Target, an FTP domain-containing protein from Hymenobacter glacialis: MKILHPAIALLTLLTSLSGCAKVDGPTPDGDKSCLEKQEVPVSAHSISANEKATVDQLFTANGIDKRNFRYIRYSRGELKTYYPPYATFDEQVVRVEEYANGIRVFTGQLIFLFRNGAFSSRTGSASEAFSLDATPNATPESIGVVFRAALKEYGDPGPQPCVVVEFGYYNLNAGTGNAPERLVKAWKASRKGSEYPFAYVEDREGKLIYYDNGIRTFR

Starting design, a 92-residue minibinder: MDEKFRQARAIVEELIRLLKEHEGIDADLEEAEILDFEPSDDPDIRFIDVRLVDKDTDEELEYEVLAEVKDEDGELPVPVSFLLISKRPRSS

Structure prediction before any mutation:
């Protein structure tokens, strides 16, 4: 008799616990076997099945087209206003990643806010993909070299863990108000099992677009 | 860099104040950790994920915070809503 449900629960726990949190012996600089290319399909949502059903209902009830959204996070809670007129509402927050041509738009993380079940606002950059192809010019190895150089330059000198790279699109004008969308092919590079630090690297010339160490303290 | 940090600091300082006043949660800015702070295409809206430490319980509290920039001189963003999305014992 096969035990399917315990294996699913164990997989969930393992994905929440990074297997690369402990690095034993750093890999040599930039060229060794510890590089993985990641491809995450739009259907590979990061939320539970019950949460997905709730998000699907929210989007459908509010006329939101969800075809190119990978669901990353769902949150719900009660919020009260801090000032008159006082109100209480049931707030739901949905974070998604946008896809185009079957690949991720890195600058297309959208946040949908619902209050009492009604759509309230959307934040983040929405992209309209034009005739940009999905064929990389750079190799995963060359992107790994750029990322490891960024780790050294920006003060992250610890052991070099496995590097994960993902190909996608990046809007060079994201976050600049009314500037027209300017999509380029790009790569996201990060350490395996960690969201931070990460970098975006432009595909054609391998130029670093952005590096984020992720942890911001106020000390 | 400095403007993004200044805005994040303002949001987290006010969040800590509101949590103490309304929820009785006592947290220090020096223990706070920004997990995510991405710019929005809406110039008046900010979304920030922050981890705090409750000094009384030694628990880690993760908040999703929506903040707005007010239309006044030298305005910094102010939290207008926030949700507790994770609470767990401090593990190190």
């Amino acid at each position: 008799m096969k035990i399917l449900h315990p294996a699913i629960a164990l997989l969930t726990l393992l994905t929440s616990l990074s297997g690369c949190a402990k690095v034993d012996g750093p890999t040599p600089d930039g060229d060794k076997s510890c590089l993985e290319k990641q491809e995450v399909p739009v259907s590979a949502h990061s939320i539970s099945a019950n949460e997905k059903a709730t998000v699907d209902q929210l989007f459908t009830a509010n006329g939101i087209d969800k075809r190119n959204f990978r669901y990353i996070r769902y949150s719900r809670g009660e919020l009260k206003t801090y000032y008159p007129p006082y109100a209480t509402f049931d707030e739901q927050v949905v974070r998604v990643e946008e896809y185009a041509n079957g690949i991720r738009v890195f600058t297309g993380q959208l946040i949908f806010l619902f209050r009492n079940g009604a759509f309230s606002s959307r934040t983040g950059s929405a992209s309209e993909a034009f005739s940009l192809d999905a064929t990389p010019n750079a190799t995963p190895e060359s992107i790994g070299v750029v990322f490891r150089a960024a780790l050294k330059e920006y003060g992250d000198p610890g052991p070099q863990p496995c590097v994960v790279v993902e190909f996608g699109y990046y809007n060079l004008n994201a976050g600049t108000g009314n500037a027209p969308e300017r999509l380029v092919k790009a790569w996201k590079a990060s350490r395996k099992g960690s969201e931070y630090p990460f970098a975006y690297v432009e595909d054609r010339e391998g130029k670093l677009i952005y590096y984020d160490n992720g942890i911001r303290t106020f000390r | 860099m400095d403007e993004k940090f200044r805005q994040a600091r303002a949001i987290v300082e006010e969040l800590i104040r509101l949590l103490k006043e309304h929820e009785g949660i006592d947290a220090d800015l020096e223990e706070a950790e920004i997990l995510d702070f991405e710019p929005s295409d809406d110039p008046d809206i900010r979304f920030i994920d922050v981890r705090l430490v409750d000094k009384d319980t030694d628990e880690e509290l993760e908040y999703e915070v929506l903040a707005e920039v007010k239309d006044e001189d030298g305005e910094l963003p102010v939290p207008v809503s926030f949700l507790l999305i994770s609470k767990r014992p401090r593990s190190s």

The site spans a target sheet bearing Arg73, Arg95 and Ile111, a loop bearing Tyr82, and the C-terminal stretch around Phe218. The binder meets it with its first helix, the following loop and four strands. All structures and binding effects here are computed, and none has been measured.

The first mutant carries Glu30→Asp in a binder loop, where the glutamate's backbone hydrogen-bonds to target Arg219. Predicted binding is about the same. Aspartate keeps the bond, which should depend little on side-chain length, although binder Leu18 loses contact with target Tyr82. The starting sequence remains the working design.

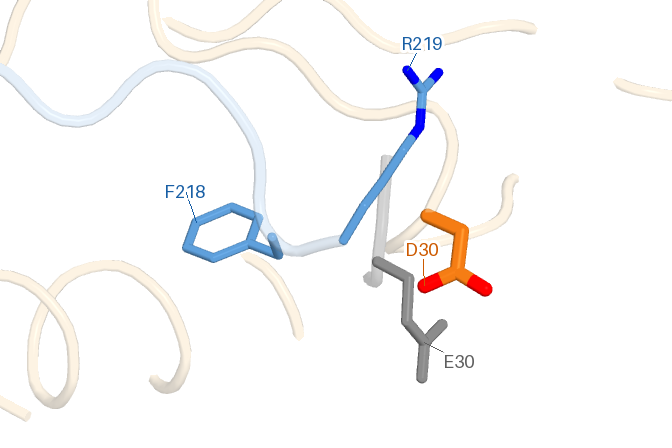
Glu30→Asp beside target Phe218 and Arg219, with the old side chain gray, the new one orange and target residues blue. In every panel, a dashed line is a polar contact in that particular model; the text counts only contacts that most of the models share.

Lys4→Asn replaces a helix residue that only grazes target Tyr210. The score hardly moves, and lysine stays. Asparagine brushes target Ile3 instead, apparently trading one marginal contact for another.

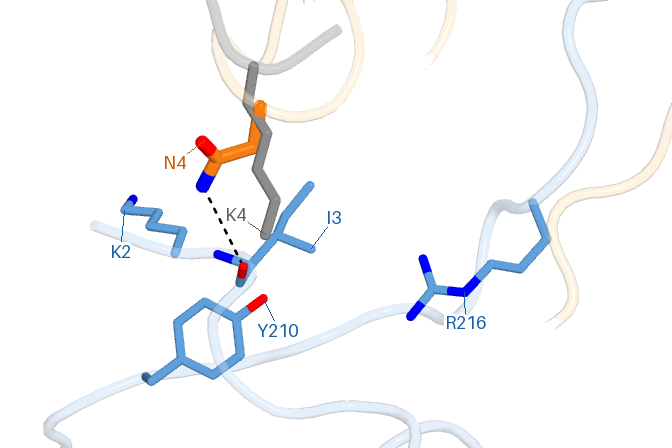
Lys4→Asn with target Ile3, Tyr210 and Arg216.

In the fourth strand, Leu83→His alters a side chain lying across target Ser75, Arg76, Gly77 and Glu91. This mutant is predicted to bind more weakly and is dropped. Histidine retains only Gly77, and the binder shifts. A flat, polar ring probably fits this surface less well than leucine.

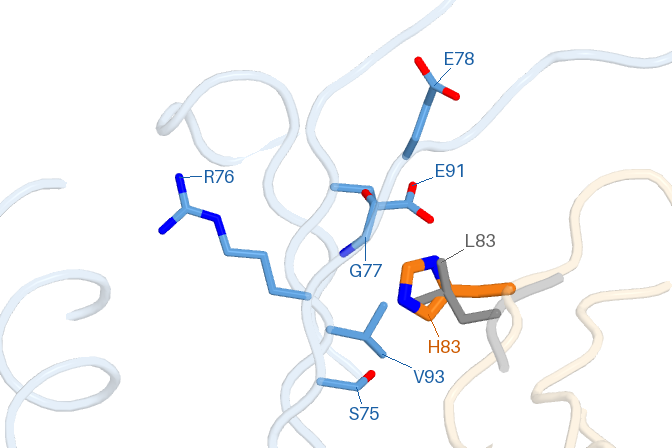
Leu83→His with target Ser75, Arg76, Gly77 and Glu91.

Leu29→Trp and Pro39→Ser come together. The loop leucine rests on target Phe218, while the first-strand proline has no steady partner. The pair is inferior by the score and is discarded. Tryptophan still meets Phe218, serine finds no lasting contact, and binder Glu64 gains a salt bridge to target Arg95. These contacts do not explain the decline.

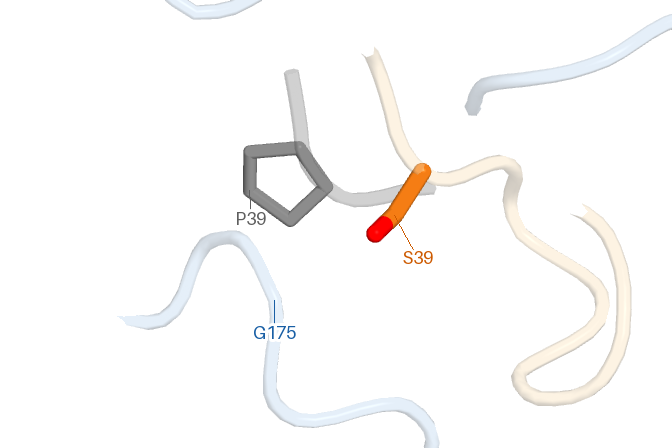
Pro39→Ser with target Gly175.

Leu18→Trp enlarges a helix residue that leans on target Tyr82. The modelled interaction is essentially unchanged, so leucine is retained. Tryptophan packs against target Tyr82 and Tyr86 and hydrogen-bonds to the Tyr82 backbone. As the binder shifts, its Val80 gains a backbone bond with Tyr82 while its Phe82 loses that tyrosine, so gains and losses may cancel.

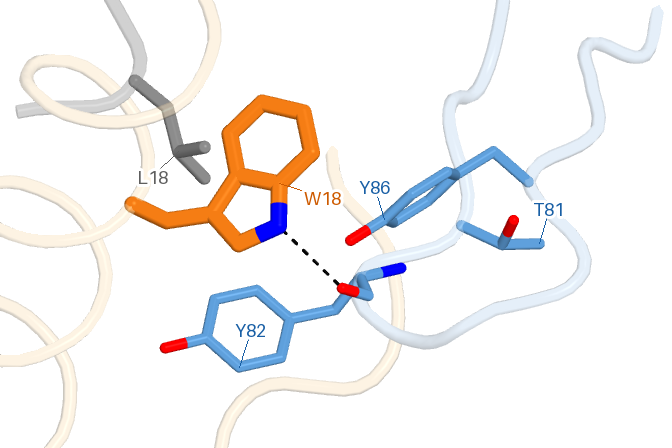
Leu18→Trp with target Thr81, Tyr82 and Tyr86.

Ile34→Leu and Leu35→Ile exchange neighbors in the first strand. Ile34 packs on target Arg216 and Phe218 and shares a backbone hydrogen bond with Arg216; Leu35 skims target Tyr196. Predicted binding holds level, and neither change is kept. In a shifted pose, Leu34 gives up the packing but adds backbone bonding to Arg216, perhaps in compensation. Ile35 just reaches Arg216.

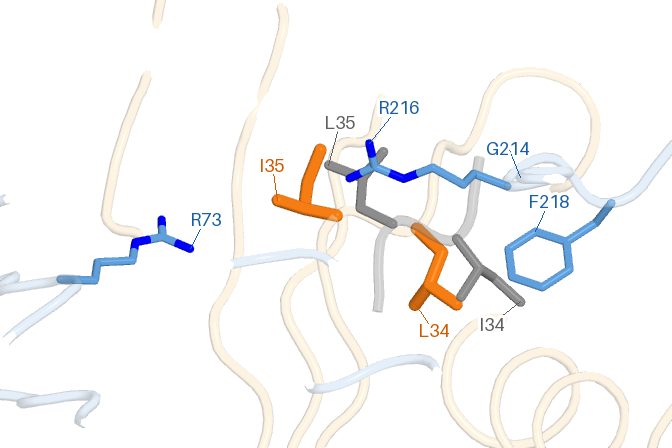
Ile34→Leu and Leu35→Ile with target Arg216 and Phe218.

Leu29→Ile moves the branch point of the loop side chain resting on target Phe218. The mutant scores much like the working design and is set aside. Isoleucine keeps the contact, suggesting that either aliphatic shape serves.

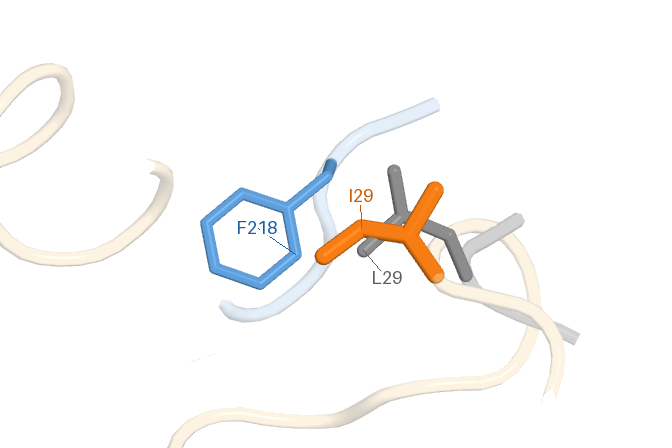
Leu29→Ile with target Phe218.

Ile45→Val trims a second-strand residue that sits against target Thr123. The change makes little difference to predicted binding and is not adopted. Valine still reaches Thr123, so the extra carbon seems dispensable. Additional backbone bonds from binder Ile34 and Leu35 to target Arg216 bring no evident benefit.

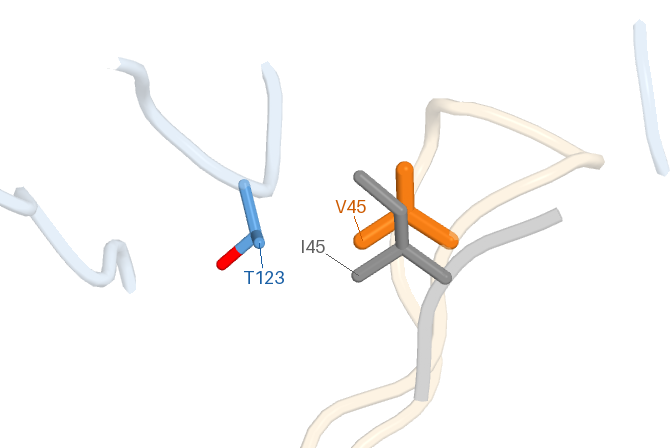
Ile45→Val with target Thr123.

Ile34→Val is paired with Val78→Ile. Ile34 contacts target Arg216 and Phe218, whereas Val78, in the fourth strand, has no consistent contact. Predicted binding is stronger, and this mutant becomes the working design. Val34 preserves the packing and backbone bond and adds target Ile215, which binder Lys4 now also meets. Ile78 lightly touches target Tyr83. The smaller valine may let the strand settle closer, but neither change is tested alone.

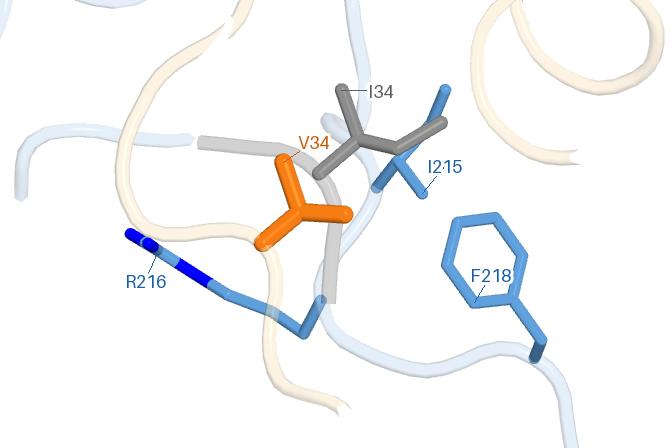
Ile34→Val with target Ile215, Arg216 and Phe218.

Val12→Lys alters a helix position packed against target Phe218. The mutant is predicted to bind far more weakly and is rejected. No reliable bound arrangement emerges. A long, charged side chain probably disrupts the nonpolar cluster around Phe218, and may disturb the binder's own packing too.

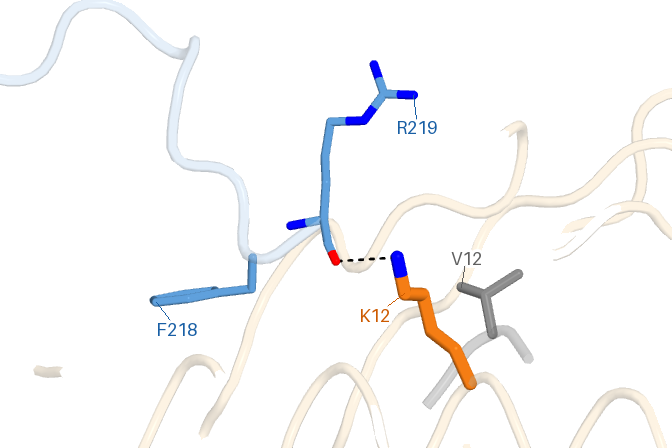
Val12→Lys with target Phe218 and Arg219.

Glu38→Gln accompanies Pro79→Ala. In the first strand, Glu38 forms a salt bridge with target Arg95 and a hydrogen bond with target Gln109; in the fourth, Pro79 grazes target Tyr83. The modelled interaction gets stronger, and both changes join the working design. Gln38 keeps the hydrogen bond without the salt bridge. Ala79 packs on Tyr83, and the backbone of binder Val80 bonds to that tyrosine, though binder Ser81 loses its bond to target Glu91. Removing proline may free the strand to approach Tyr83, but the credit cannot be divided.

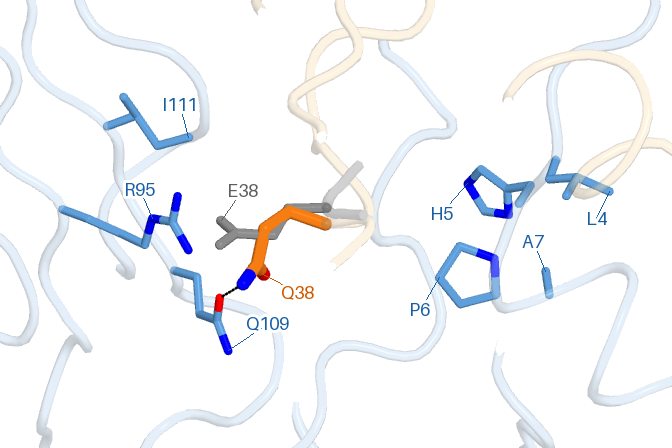
Glu38→Gln with target Arg95, Gln109 and Ile111.

Asp41→Arg reverses the charge of a loop residue that touches target Gly124 and Ala174 and bonds to the backbone of target Ser125. This mutant is predicted to bind more tightly and is carried forward. On the target, arginine forms a salt bridge with Glu98, hydrogen-bonds to Ser127 and the backbones of Thr107, Gly108 and Ser125, and packs on Leu110 and Gly124. Its own backbone pairs with target Gln109. Its reach and hydrogen-bond donors likely suit this oxygen-rich pocket, outweighing a lost salt bridge between binder Glu33 and target Arg216.

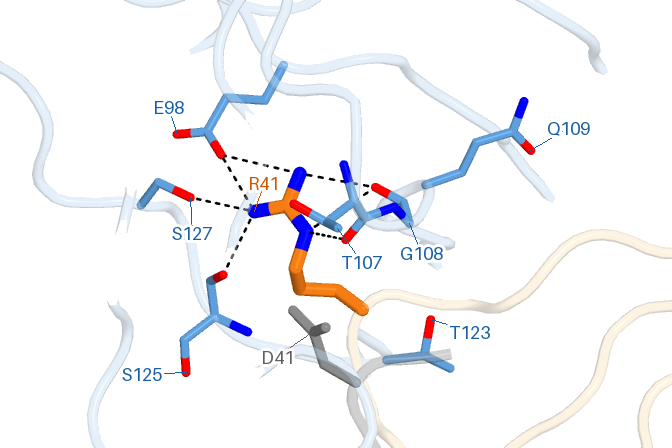
Asp41→Arg with target Glu98, Thr107, Gly108, Gln109, Ser125 and Ser127.

Leu29→Glu and Ile45→Leu change residues that pack on target Phe218 and Thr123, respectively. Predicted binding is weaker, so the working design stands. Glu29 scarcely reaches Phe218, Leu45 keeps Thr123, and binder Leu66 leaves target Leu113, although binder Glu33 regains target Arg216. A carboxylate beside the aromatic ring is a plausible cause, though the leucine may contribute.

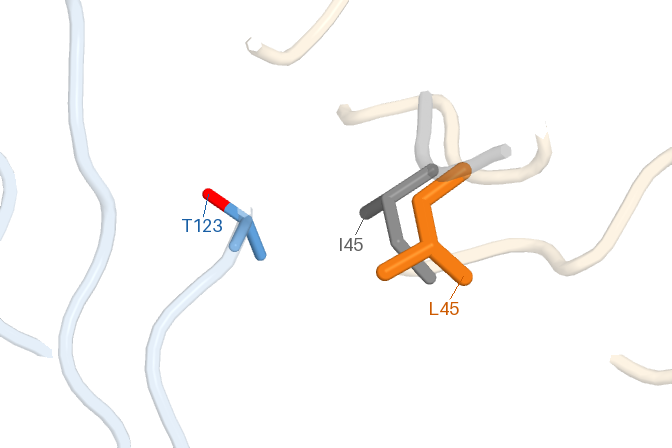
Ile45→Leu with target Thr123.

Phe5→Leu is combined with Asp49→Ala. The helix phenylalanine lies on target Ile215 and Phe218, and the second-strand aspartate forms salt bridges with target Arg73 and Arg95. The score is comparable, and the mutant is not kept. Leucine preserves both nonpolar contacts, alanine loses the bridges, and binder Arg41 gains contacts, including a salt bridge to target Glu181. Asp49 may be expendable because binder Glu64 engages the same arginines.

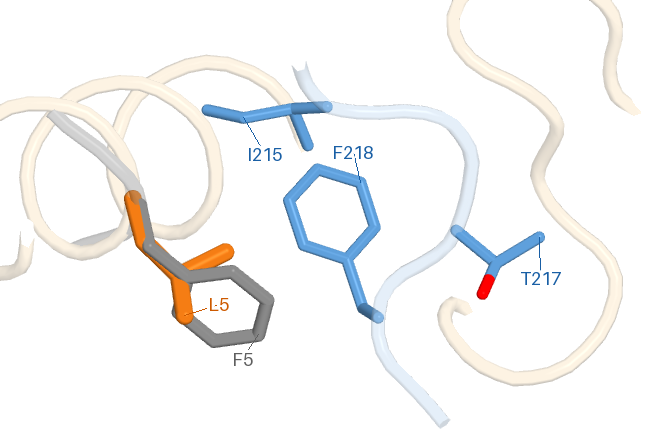
Phe5→Leu with target Ile215, Thr217 and Phe218.

Phe5→His and Glu64→Asp alter the same helix contact with target Ile215 and Phe218, along with a third-strand glutamate that bridges target Arg73 and Arg95 and hydrogen-bonds to target Ser75. The modelled interaction gets much weaker, and both are discarded. Histidine keeps Ile215 but loses Phe218, while the shorter aspartate holds Arg73 and Ser75 but misses Arg95. Binder Arg41 also loses its bonds to target Thr107 and Gly108, despite gaining Glu181. Added polarity at position 5, reduced reach at 64, or both could be responsible.

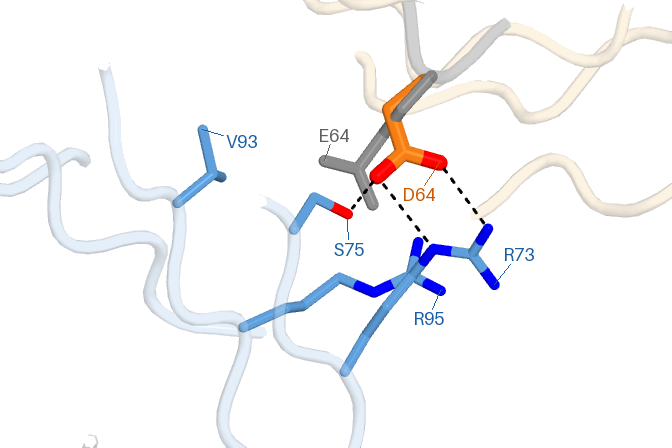
Glu64→Asp with target Arg73, Ser75, Val93 and Arg95.

Leu18→Phe changes the helix residue that now packs on both target Tyr82 and Tyr83. The mutant is inferior by the score and is not retained. Phenylalanine keeps only Tyr82, and binder Glu14, Ala79 and Val80 all lose Tyr83. Since tryptophan was tolerated before these Tyr83 contacts formed, the likely problem is their disruption rather than bulk alone.

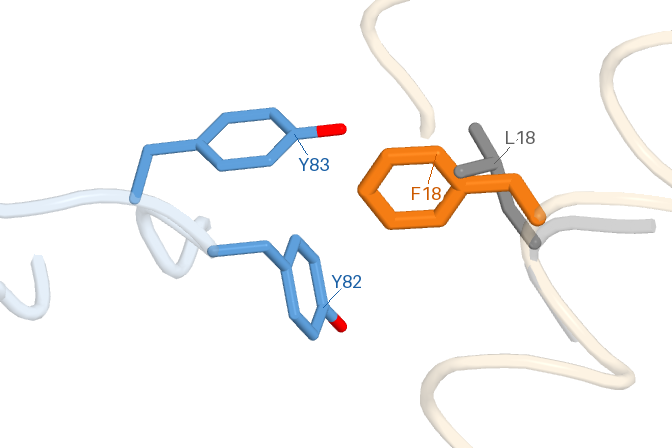
Leu18→Phe with target Tyr82 and Tyr83.

The best design overall carries Ile34→Val, Glu38→Gln, Asp41→Arg, Val78→Ile and Pro79→Ala. It is predicted to bind far more tightly than the start, with a confidently modelled interface.

Final design: MDEKFRQARAIVEELIRLLKEHEGIDADLEEAEVLDFQPSRDPDIRFIDVRLVDKDTDEELEYEVLAEVKDEDGELPIAVSFLLISKRPRSS

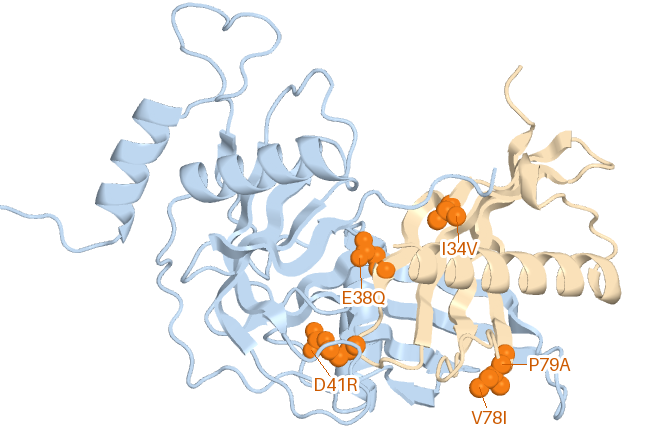
The whole final complex, with the target pale blue, the binder pale orange and side chains that differ from the start as orange spheres.

For this target, the predictions favor nonpolar side chains around its Phe218 and Ile215: valine at binder positions 12 and 34, phenylalanine or perhaps leucine at 5, and leucine or isoleucine at 29, with the backbone at 34 bonded to target Arg216. They favor arginine at binder position 41, facing target Glu98 and nearby backbone oxygens, the only improvement traced to a single change. Target Arg73 and Arg95 are met by binder acids, among which Glu64 reaches both and Asp49 appears optional. Binder Leu18 and Ala79 suit the target's Tyr82–Tyr83 loop, and binder Leu83 suits the sheet near target Gly77.

The predictions disfavor lysine at binder position 12 most clearly, along with histidine at 83 and phenylalanine at 18. Histidine at 5, glutamate or tryptophan at 29, and aspartate at 64 also warrant caution, though each appears only alongside another change.